Our target was a DUF1934 domain-containing protein from Sporomusaceae.

Target sequence: MNTVTIRVKGTQRDGTGEENAIELVTVGHSQVKNGVYYITYQEHVSGMEGSTTLLKIYSEPASLCLVRMGAFEQKQEFIPGEKTYCTYVTPYGSMKMAVATRLLRISRESTQTTEVEVQYDLEINGHWQSANSLLISVGDC

Starting minibinder: MPYEIRFLSEKDKKHFEKIVKELEKALKKKGFDKKAIKKLAGQALVGFYWGHYSVLKELIKQQ

Predicted complex (target, then binder):
Amino acid sequence: MNTVTIRVKGTQRDGTGEENAIELVTVGHSQVKNGVYYITYQEHVSGMEGSTTLLKIYSEPASLCLVRMGAFEQKQEFIPGEKTYCTYVTPYGSMKMAVATRLLRISRESTQTTEVEVQYDLEINGHWQSANSLLISVGDC
Amino acid sequence: MPYEIRFLSEKDKKHFEKIVKELEKALKKKGFDKKAIKKLAGQALVGFYWGHYSVLKELIKQQ
Repeated sequence: MNTVTIRVKGTQRDGTGEENAIELVTVGHSQVKNGVYYITYQEHVSGMEGSTTLLKIYSEPASLCLVRMGAFEQKQEFIPGEKTYCTYVTPYGSMKMAVATRLLRISRESTQTTEVEVQYDLEINGHWQSANSLLISVGDC
Repeated sequence: MPYEIRFLSEKDKKHFEKIVKELEKALKKKGFDKKAIKKLAGQALVGFYWGHYSVLKELIKQQ
């Protein structure tokens, strides 16, 4: 298990052409086990305190599974060419989320840097919302 | 542990803050808890899809 810097950049472009982008930078841990690349880090944003984020990066076939455990629980698969689902529940309403993954690319530069790019469409309750991307970079501090 | 979330532009930050304010306004009639709204905003910001405001917009629509 290695200590790593994790950078996650998310972008979203909706039907009006409005674009938004956010970046998270944190420190966490990486491990390869049975050919799967695991990345973990703690969440510290309000509403997620006590939650651990786990990224499972699969190479053949390429896919990504996002899992949140602890105080905020969540699971989302990103599988190229497939639509995958989760239910998002709040005290004020719930919604069915769908992710249609168009592209998932994994790049590794030796043992020091891994990059995952995901491009997907987001649907909520059966209606298209946005074209989104994730860029996940994992490397030495 | 270092943990930093940043908007890539001031425009994005103001857009997010506007949506959160709209959600607070929409829920005011139902006796909303400002702490819960702040937690929900944080969860939407980085929780499911990093930078996703669509969840907050849908919640506003459902009110």

All structures and binding changes here were computed, not measured in the lab.

## Round 1

We began with Y3L and H52L. The binder's Tyr3, on its strand, lay against target Leu24 and Gln42 through His44, hydrogen bonding to Glu43; His52, on its third helix, bonded to target Tyr120 and Asn132. The predictions ranked this variant far below the incumbent, our starting design. Both leucines still touched the target, but those hydrogen bonds vanished, as did some backbone pairing. Either substitution could have been responsible.

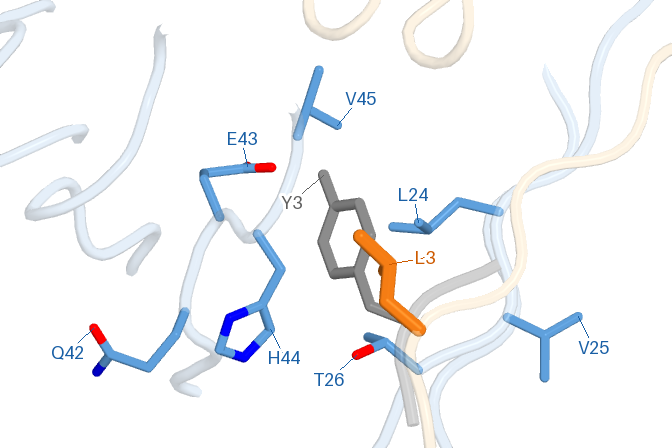
Y3L, old side chain gray and new orange, with target Leu24, Glu43 and His44 in blue. Throughout, dashed lines are the polar contacts of just the one model drawn; the description keeps to bonds found in a majority of the models.

## Round 2

E4K reversed a charge where the binder's backbone paired with target Val25. The variant was expected to bind less tightly. Lysine kept the pairing, so the local contacts offered no explanation.

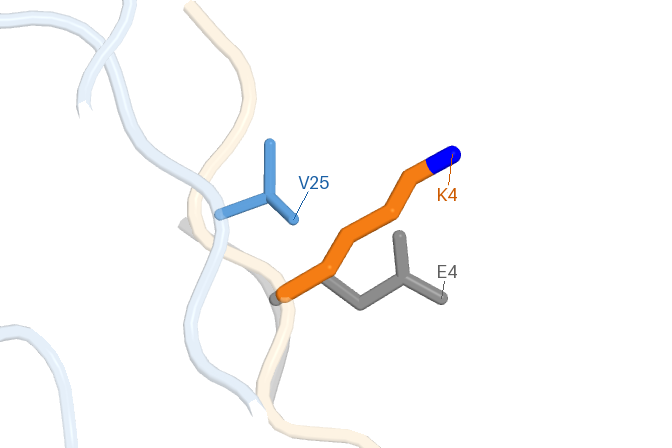
E4K beside target Val25.

## Round 3

M1W enlarged the binder's first residue, which rested on target Val27. The substitution left predicted affinity about the same. Tryptophan met that same valine, its extra bulk apparently adding little.

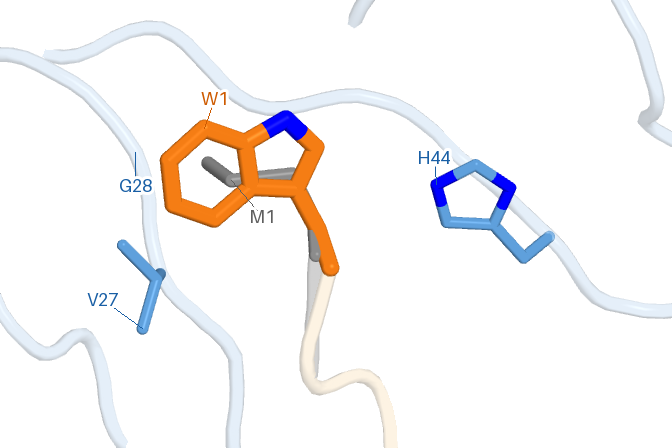
M1W near target Val27 and His44.

## Round 4

Y49T, in the binder's second helix, removed a ring that hydrogen bonded to target Gln76 and touched Phe78, Val99 and Tyr120. Predicted affinity held roughly steady, and the incumbent stayed. Threonine touched target Leu24 instead, suggesting that a shifted pose compensated.

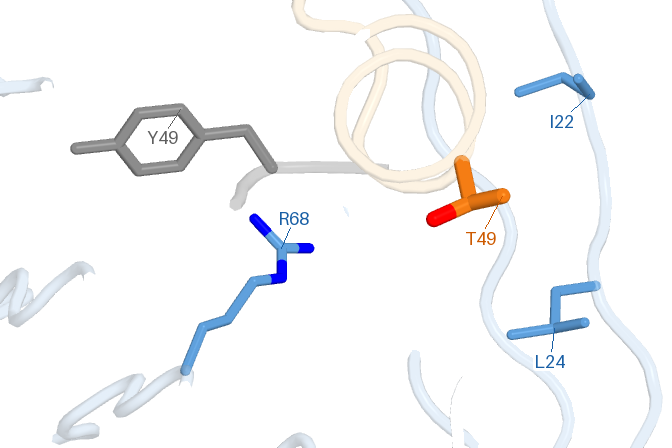
Y49T near target Ile22, Leu24 and Arg68, with the old binder overlaid on the new pose.

## Round 5

F7Q replaced a ring on the binder's strand that leaned on target Ile22. This design ranked below the incumbent in predicted binding. Glutamine still reached Ile22, but a polar amide was probably a poorer cover for that greasy side chain.

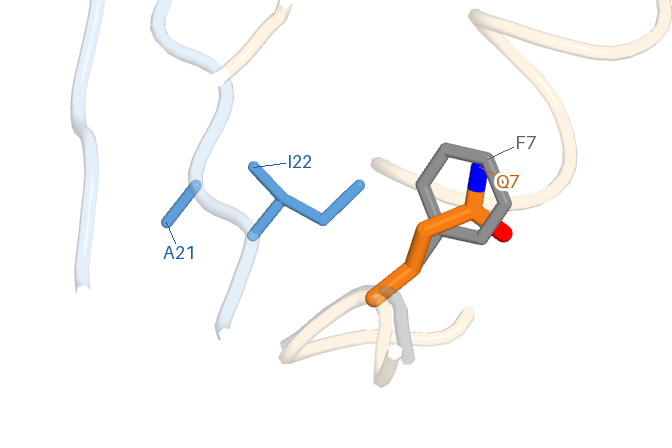
F7Q beside target Ala21 and Ile22.

## Round 6

L45A shortened another partner of target Ile22, this time on the binder's second helix. Modelled binding weakened. Alanine made no lasting contact, presumably being too short to bridge the gap.

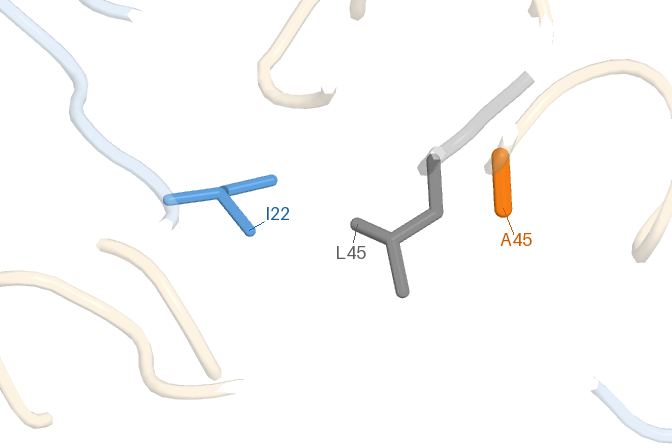
L45A opposite target Ile22.

## Round 7

Next came P2A and Y3F. Binder Pro2 made backbone hydrogen bonds to target Thr26 and Val27, while Tyr3 bonded to target Glu43. Together the substitutions lowered computed affinity. Alanine only grazed the target, and phenylalanine kept a broad contact without the Glu43 bond. Either loss might have loosened this end of the strand.

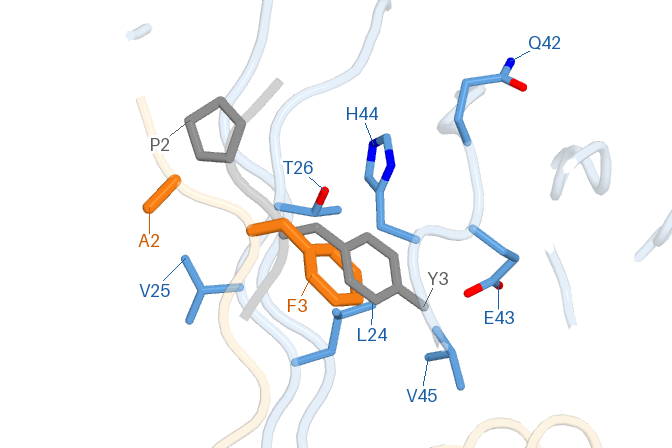
P2A and Y3F near target Leu24, Thr26 and Glu43.

## Round 8

M1E arrived with Q43A. Binder Met1 touched target Val27; Gln43, on the second helix, hydrogen bonded to the backbone of target Gly47 and touched Met48 and Phe72. Predicted affinity went up, making this the incumbent.

The glutamate now met target His44, and the alanine kept Phe72. Other helical residues changed partners too, with binder Tyr49 now reaching target Glu43. Perhaps the smaller residue at 43 let the helices resettle, although neither substitution was tested alone.

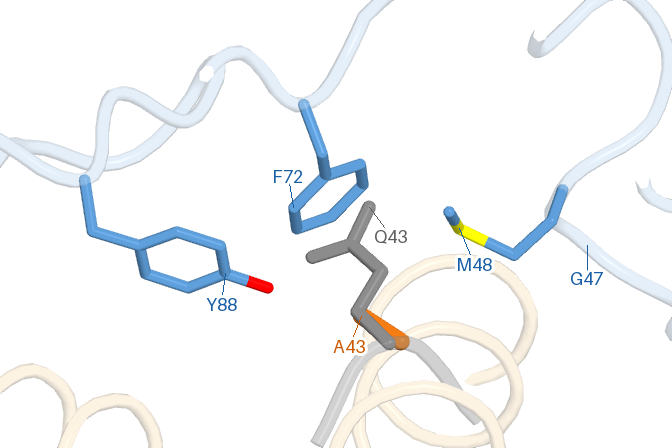
Q43A with target Gly47, Met48 and Phe72.

## Round 9

This round combined P2N, Y3F, L56Y and L59Q. Binder Pro2 and Tyr3 held target Thr26, Val27 and Glu43; on the third helix, Leu56 touched target Tyr88, and Leu59 covered target Gly93 through Met95. The predictions placed the variant far below the incumbent. Hydrogen bonds to target Tyr88 and Thr90 appeared, while those to Thr26 and Glu43 disappeared. New polar contacts must pay for displacing water, and these apparently could not offset the losses.

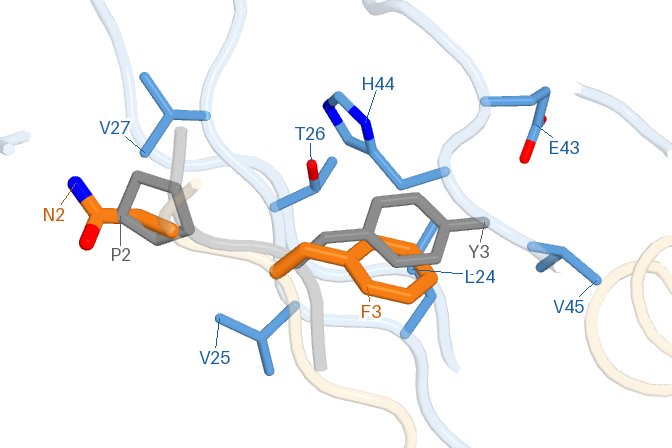
P2N and Y3F near target Thr26, Val27 and Glu43.

## Round 10

E58Q neutralized a residue on the binder's third helix that touched target Ile124. Binding was predicted to loosen. Glutamine kept that contact and added target Met95, so contacts did not explain the drop; the charge may have mattered.

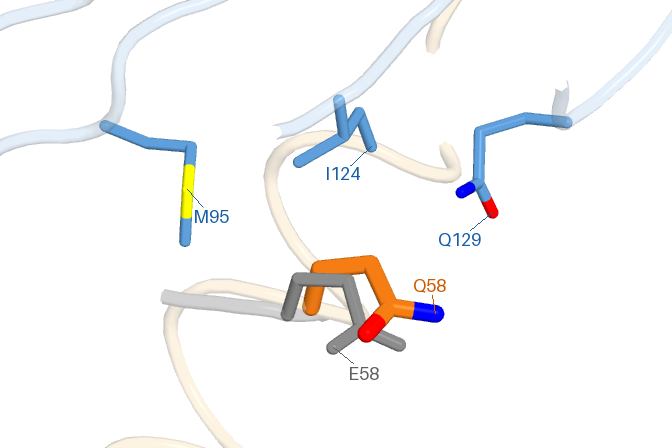
E58Q beside target Met95 and Ile124.

## Round 11

V46Y and G51W introduced two aromatic rings. Binder Val46 sat against target Glu43, Val45 and Met48, while Gly51, between helices, only brushed the surface around target Tyr120. The pair sharply reduced modelled affinity. Tyrosine retained only Val45, and tryptophan reached target Gln74, Gln76, Met97 and Leu122. Added bulk, or the loss of glycine's flexibility, may have displaced the helices.

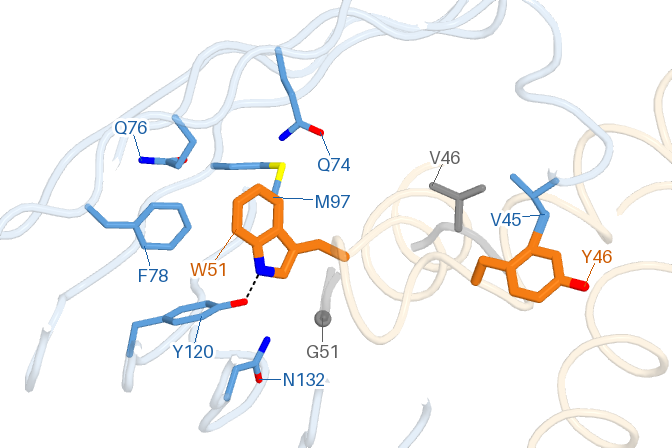
V46Y and G51W near target Val45, Gln74 and Met97, with the old binder overlaid on the new pose.

## Round 12

Here we had D12S, F48Y, H52Q and Q63L. Binder Asp12 engaged target Asn20 and Ala21; Phe48 touched target Ile22; His52 bonded to target Gln74; and Gln63 bonded to the backbone of target Tyr92. Predicted affinity rose, and all four were carried forward.

Serine preserved the aspartate's contacts, tyrosine added a hydrogen bond to target Asn20, glutamine bonded to both Gln74 and Tyr120 of the target, and leucine lay against Tyr92. Better polar pairing and a nonpolar partner for that ring plausibly helped, but we could not divide the credit.

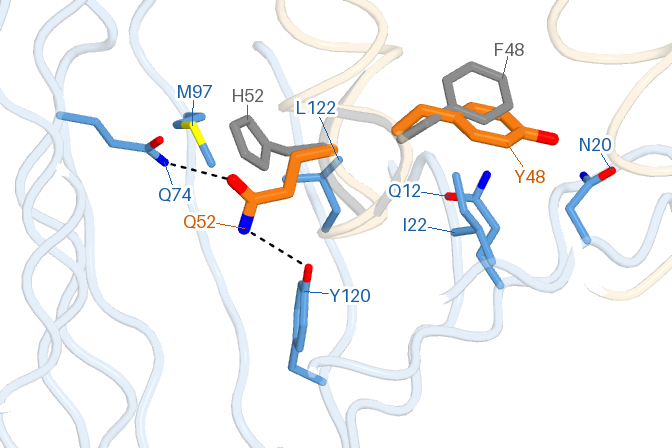
F48Y and H52Q with target Asn20, Ile22, Gln74 and Tyr120.

## Round 13

I5V was paired with V55P. Binder Ile5 covered target Ile22 and Leu24, and Val55 nestled among target Tyr88, Met95, Met97, Leu122 and Ile124. In predicted binding, this design fell far behind the incumbent. The new valine scarcely reached the target, and proline lost Met95 and Leu122. Lacking a backbone amide hydrogen, proline may also have distorted the third helix.

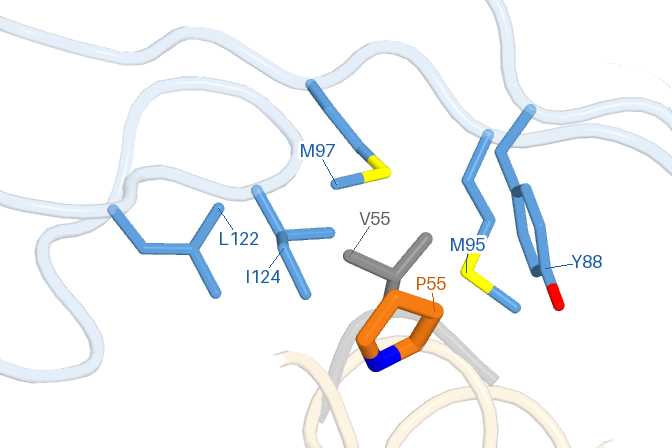
V55P among target Tyr88, Met95, Met97 and Ile124.

## Round 14

Y49F removed just a hydroxyl. By now, binder Tyr49 touched target Val8, Ile22 and Leu24 and hydrogen bonded to Tyr41 and Glu43. The variant was expected to hold on less tightly. Phenylalanine kept only Ile22 and Leu24, suggesting that a large ring here needed those bonds to earn its space.

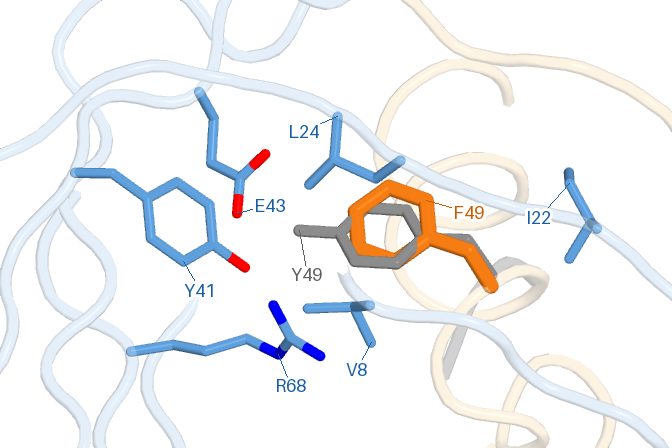
Y49F with target Ile22, Leu24, Tyr41 and Glu43.

## Round 15

Y49V took away that same binder tyrosine's ring, along with the hydroxyl that reached target Tyr41 and Glu43. The substitution increased predicted affinity, giving us a new incumbent.

Valine touched target Val8, Ile22 and Leu24, keeping the Val8 contact that phenylalanine had lost. The hydrogen bonds were thus dispensable: a compact, branched side chain probably fitted this nonpolar patch better than either ring.

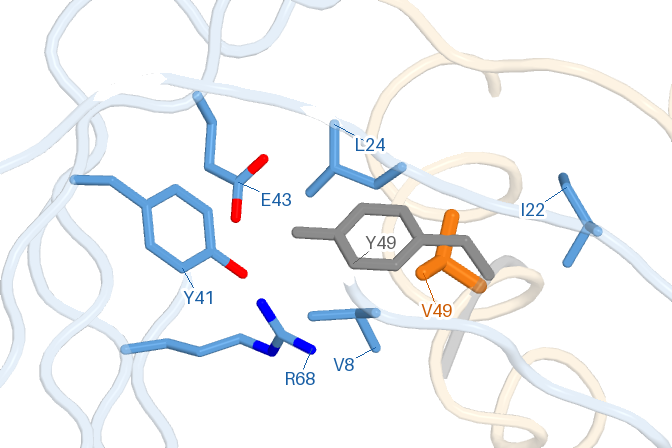
Y49V with target Val8, Ile22 and Leu24.

## Round 16

K39Y, G42F, A43L and L63F all added bulk. On the binder's second helix, Lys39 touched target Gly47 and Phe72, Gly42 skimmed target Val45, and Ala43 met target Met48 and Phe72; the terminal Leu63 touched target Tyr92. The predictions put this variant below the incumbent. The enlarged helix residues found new partners, including target Pro91, His44 and Thr90, but binder Pro2 and Tyr3 lost contacts. Crowding may have nudged the strand aside.

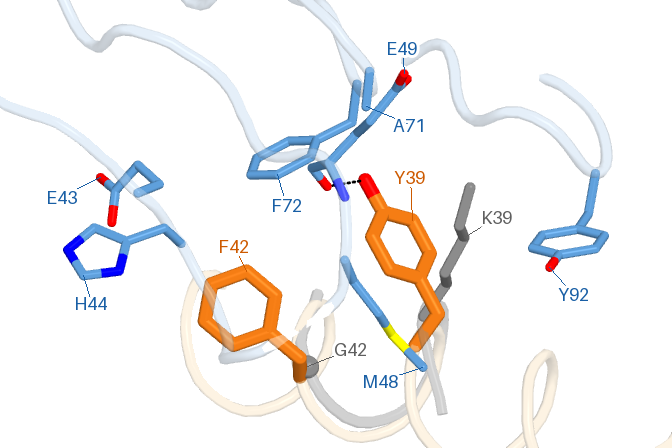
K39Y and G42F near target His44, Met48 and Phe72.

## Round 17

L8V trimmed a binder loop residue touching target Lys9 and Ala21 through Glu23. It was predicted to bind about as tightly as the incumbent, which stayed. Valine lost Lys9 and Glu23 but kept the backbone bond to Ala21, perhaps the more important interaction.

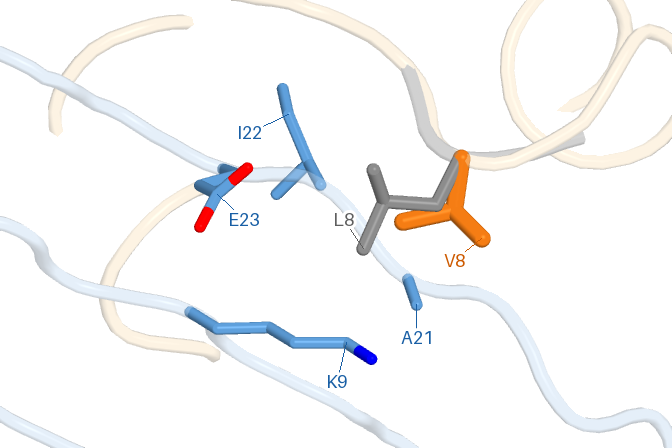
L8V beside target Lys9, Ala21 and Ile22.

## Round 18

F32L came with V49Y. Binder Phe32, in a loop, touched target Tyr92, and Val49 sat on target Val8, Ile22 and Leu24. The substitutions decreased computed affinity. Leucine lost steady contact, while tyrosine regained its bonds to target Tyr41 and Glu43. This agreed with the earlier preference for valine, though losing the ring at 32 may have contributed.

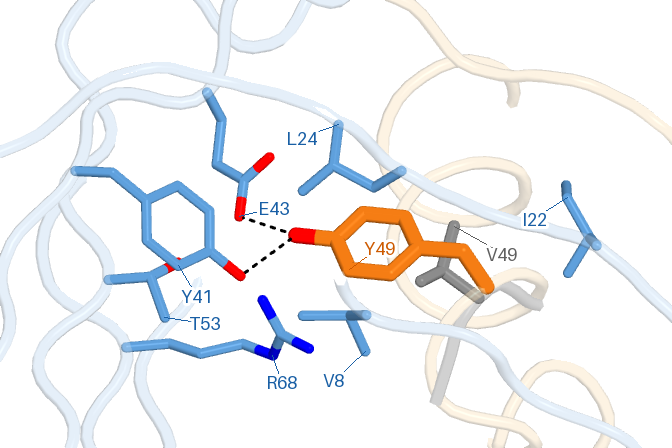
V49Y with target Val8, Tyr41 and Glu43.

## Round 19

This round brought P2M, K38H, G42F and S54V. Binder Pro2 paired with target Val27, Lys38 touched target Ser46 and Gly47, and binder Gly42 and Ser54 made only glancing contacts. Predicted affinity dropped steeply. Methionine lost the Val27 backbone pairing, and histidine hardly reached Ser46. New packing, by phenylalanine near target Val45 and valine near target Ile124, apparently could not compensate, though no single cause was isolated.

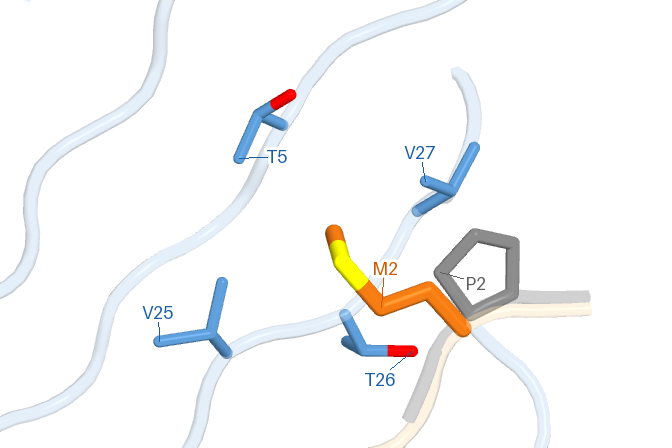
P2M near target Val25, Thr26 and Val27.

## What the predictions favored

The best design was the round 15 incumbent, carrying M1E, D12S, Q43A, F48Y, Y49V, H52Q and Q63L. It ranked far above the start in predicted binding, with a confidently modelled interface.

Final sequence: EPYEIRFLSEKSKKHFEKIVKELEKALKKKGFDKKAIKKLAGAALVGYVWGQYSVLKELIKQL

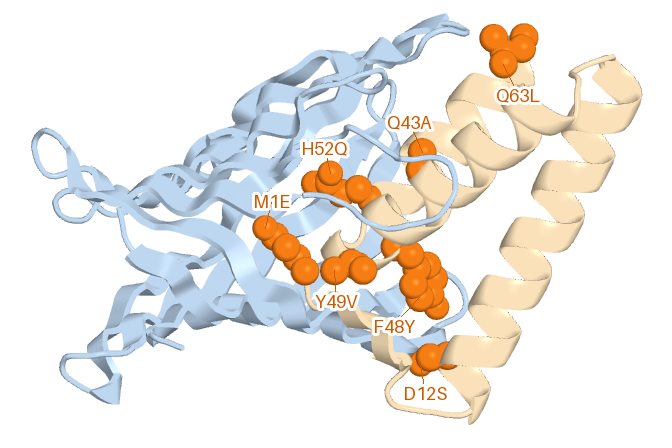
The final complex, with the target pale blue, the binder pale orange and the substituted side chains as orange spheres.

So what did this target want? The predictions favored a binder strand paired along target Ala21 to Val27, with proline at 2, tyrosine at 3 reaching target Glu43, and substantial hydrophobic residues at 5 and 7 over target Ile22.

In the binder's helices, they favored leucine over alanine at 45, compact valine at 49 and glutamate over glutamine at 58. Alanine at 43 and a hydrogen bonding glutamine at 52 were supported only in combinations. Binder Trp50, never varied, lay among target Val8, Leu55, Leu66, Leu134 and Ile136, while the binder's nonpolar Val55 and Leu59 covered target Met95.

The predictions disfavored designs that disturbed the strand pairing, put proline in the third helix, or placed large rings at binder positions 42, 46 and 51, although that evidence came from grouped substitutions. Adding contacts was no guarantee of a better predicted fit.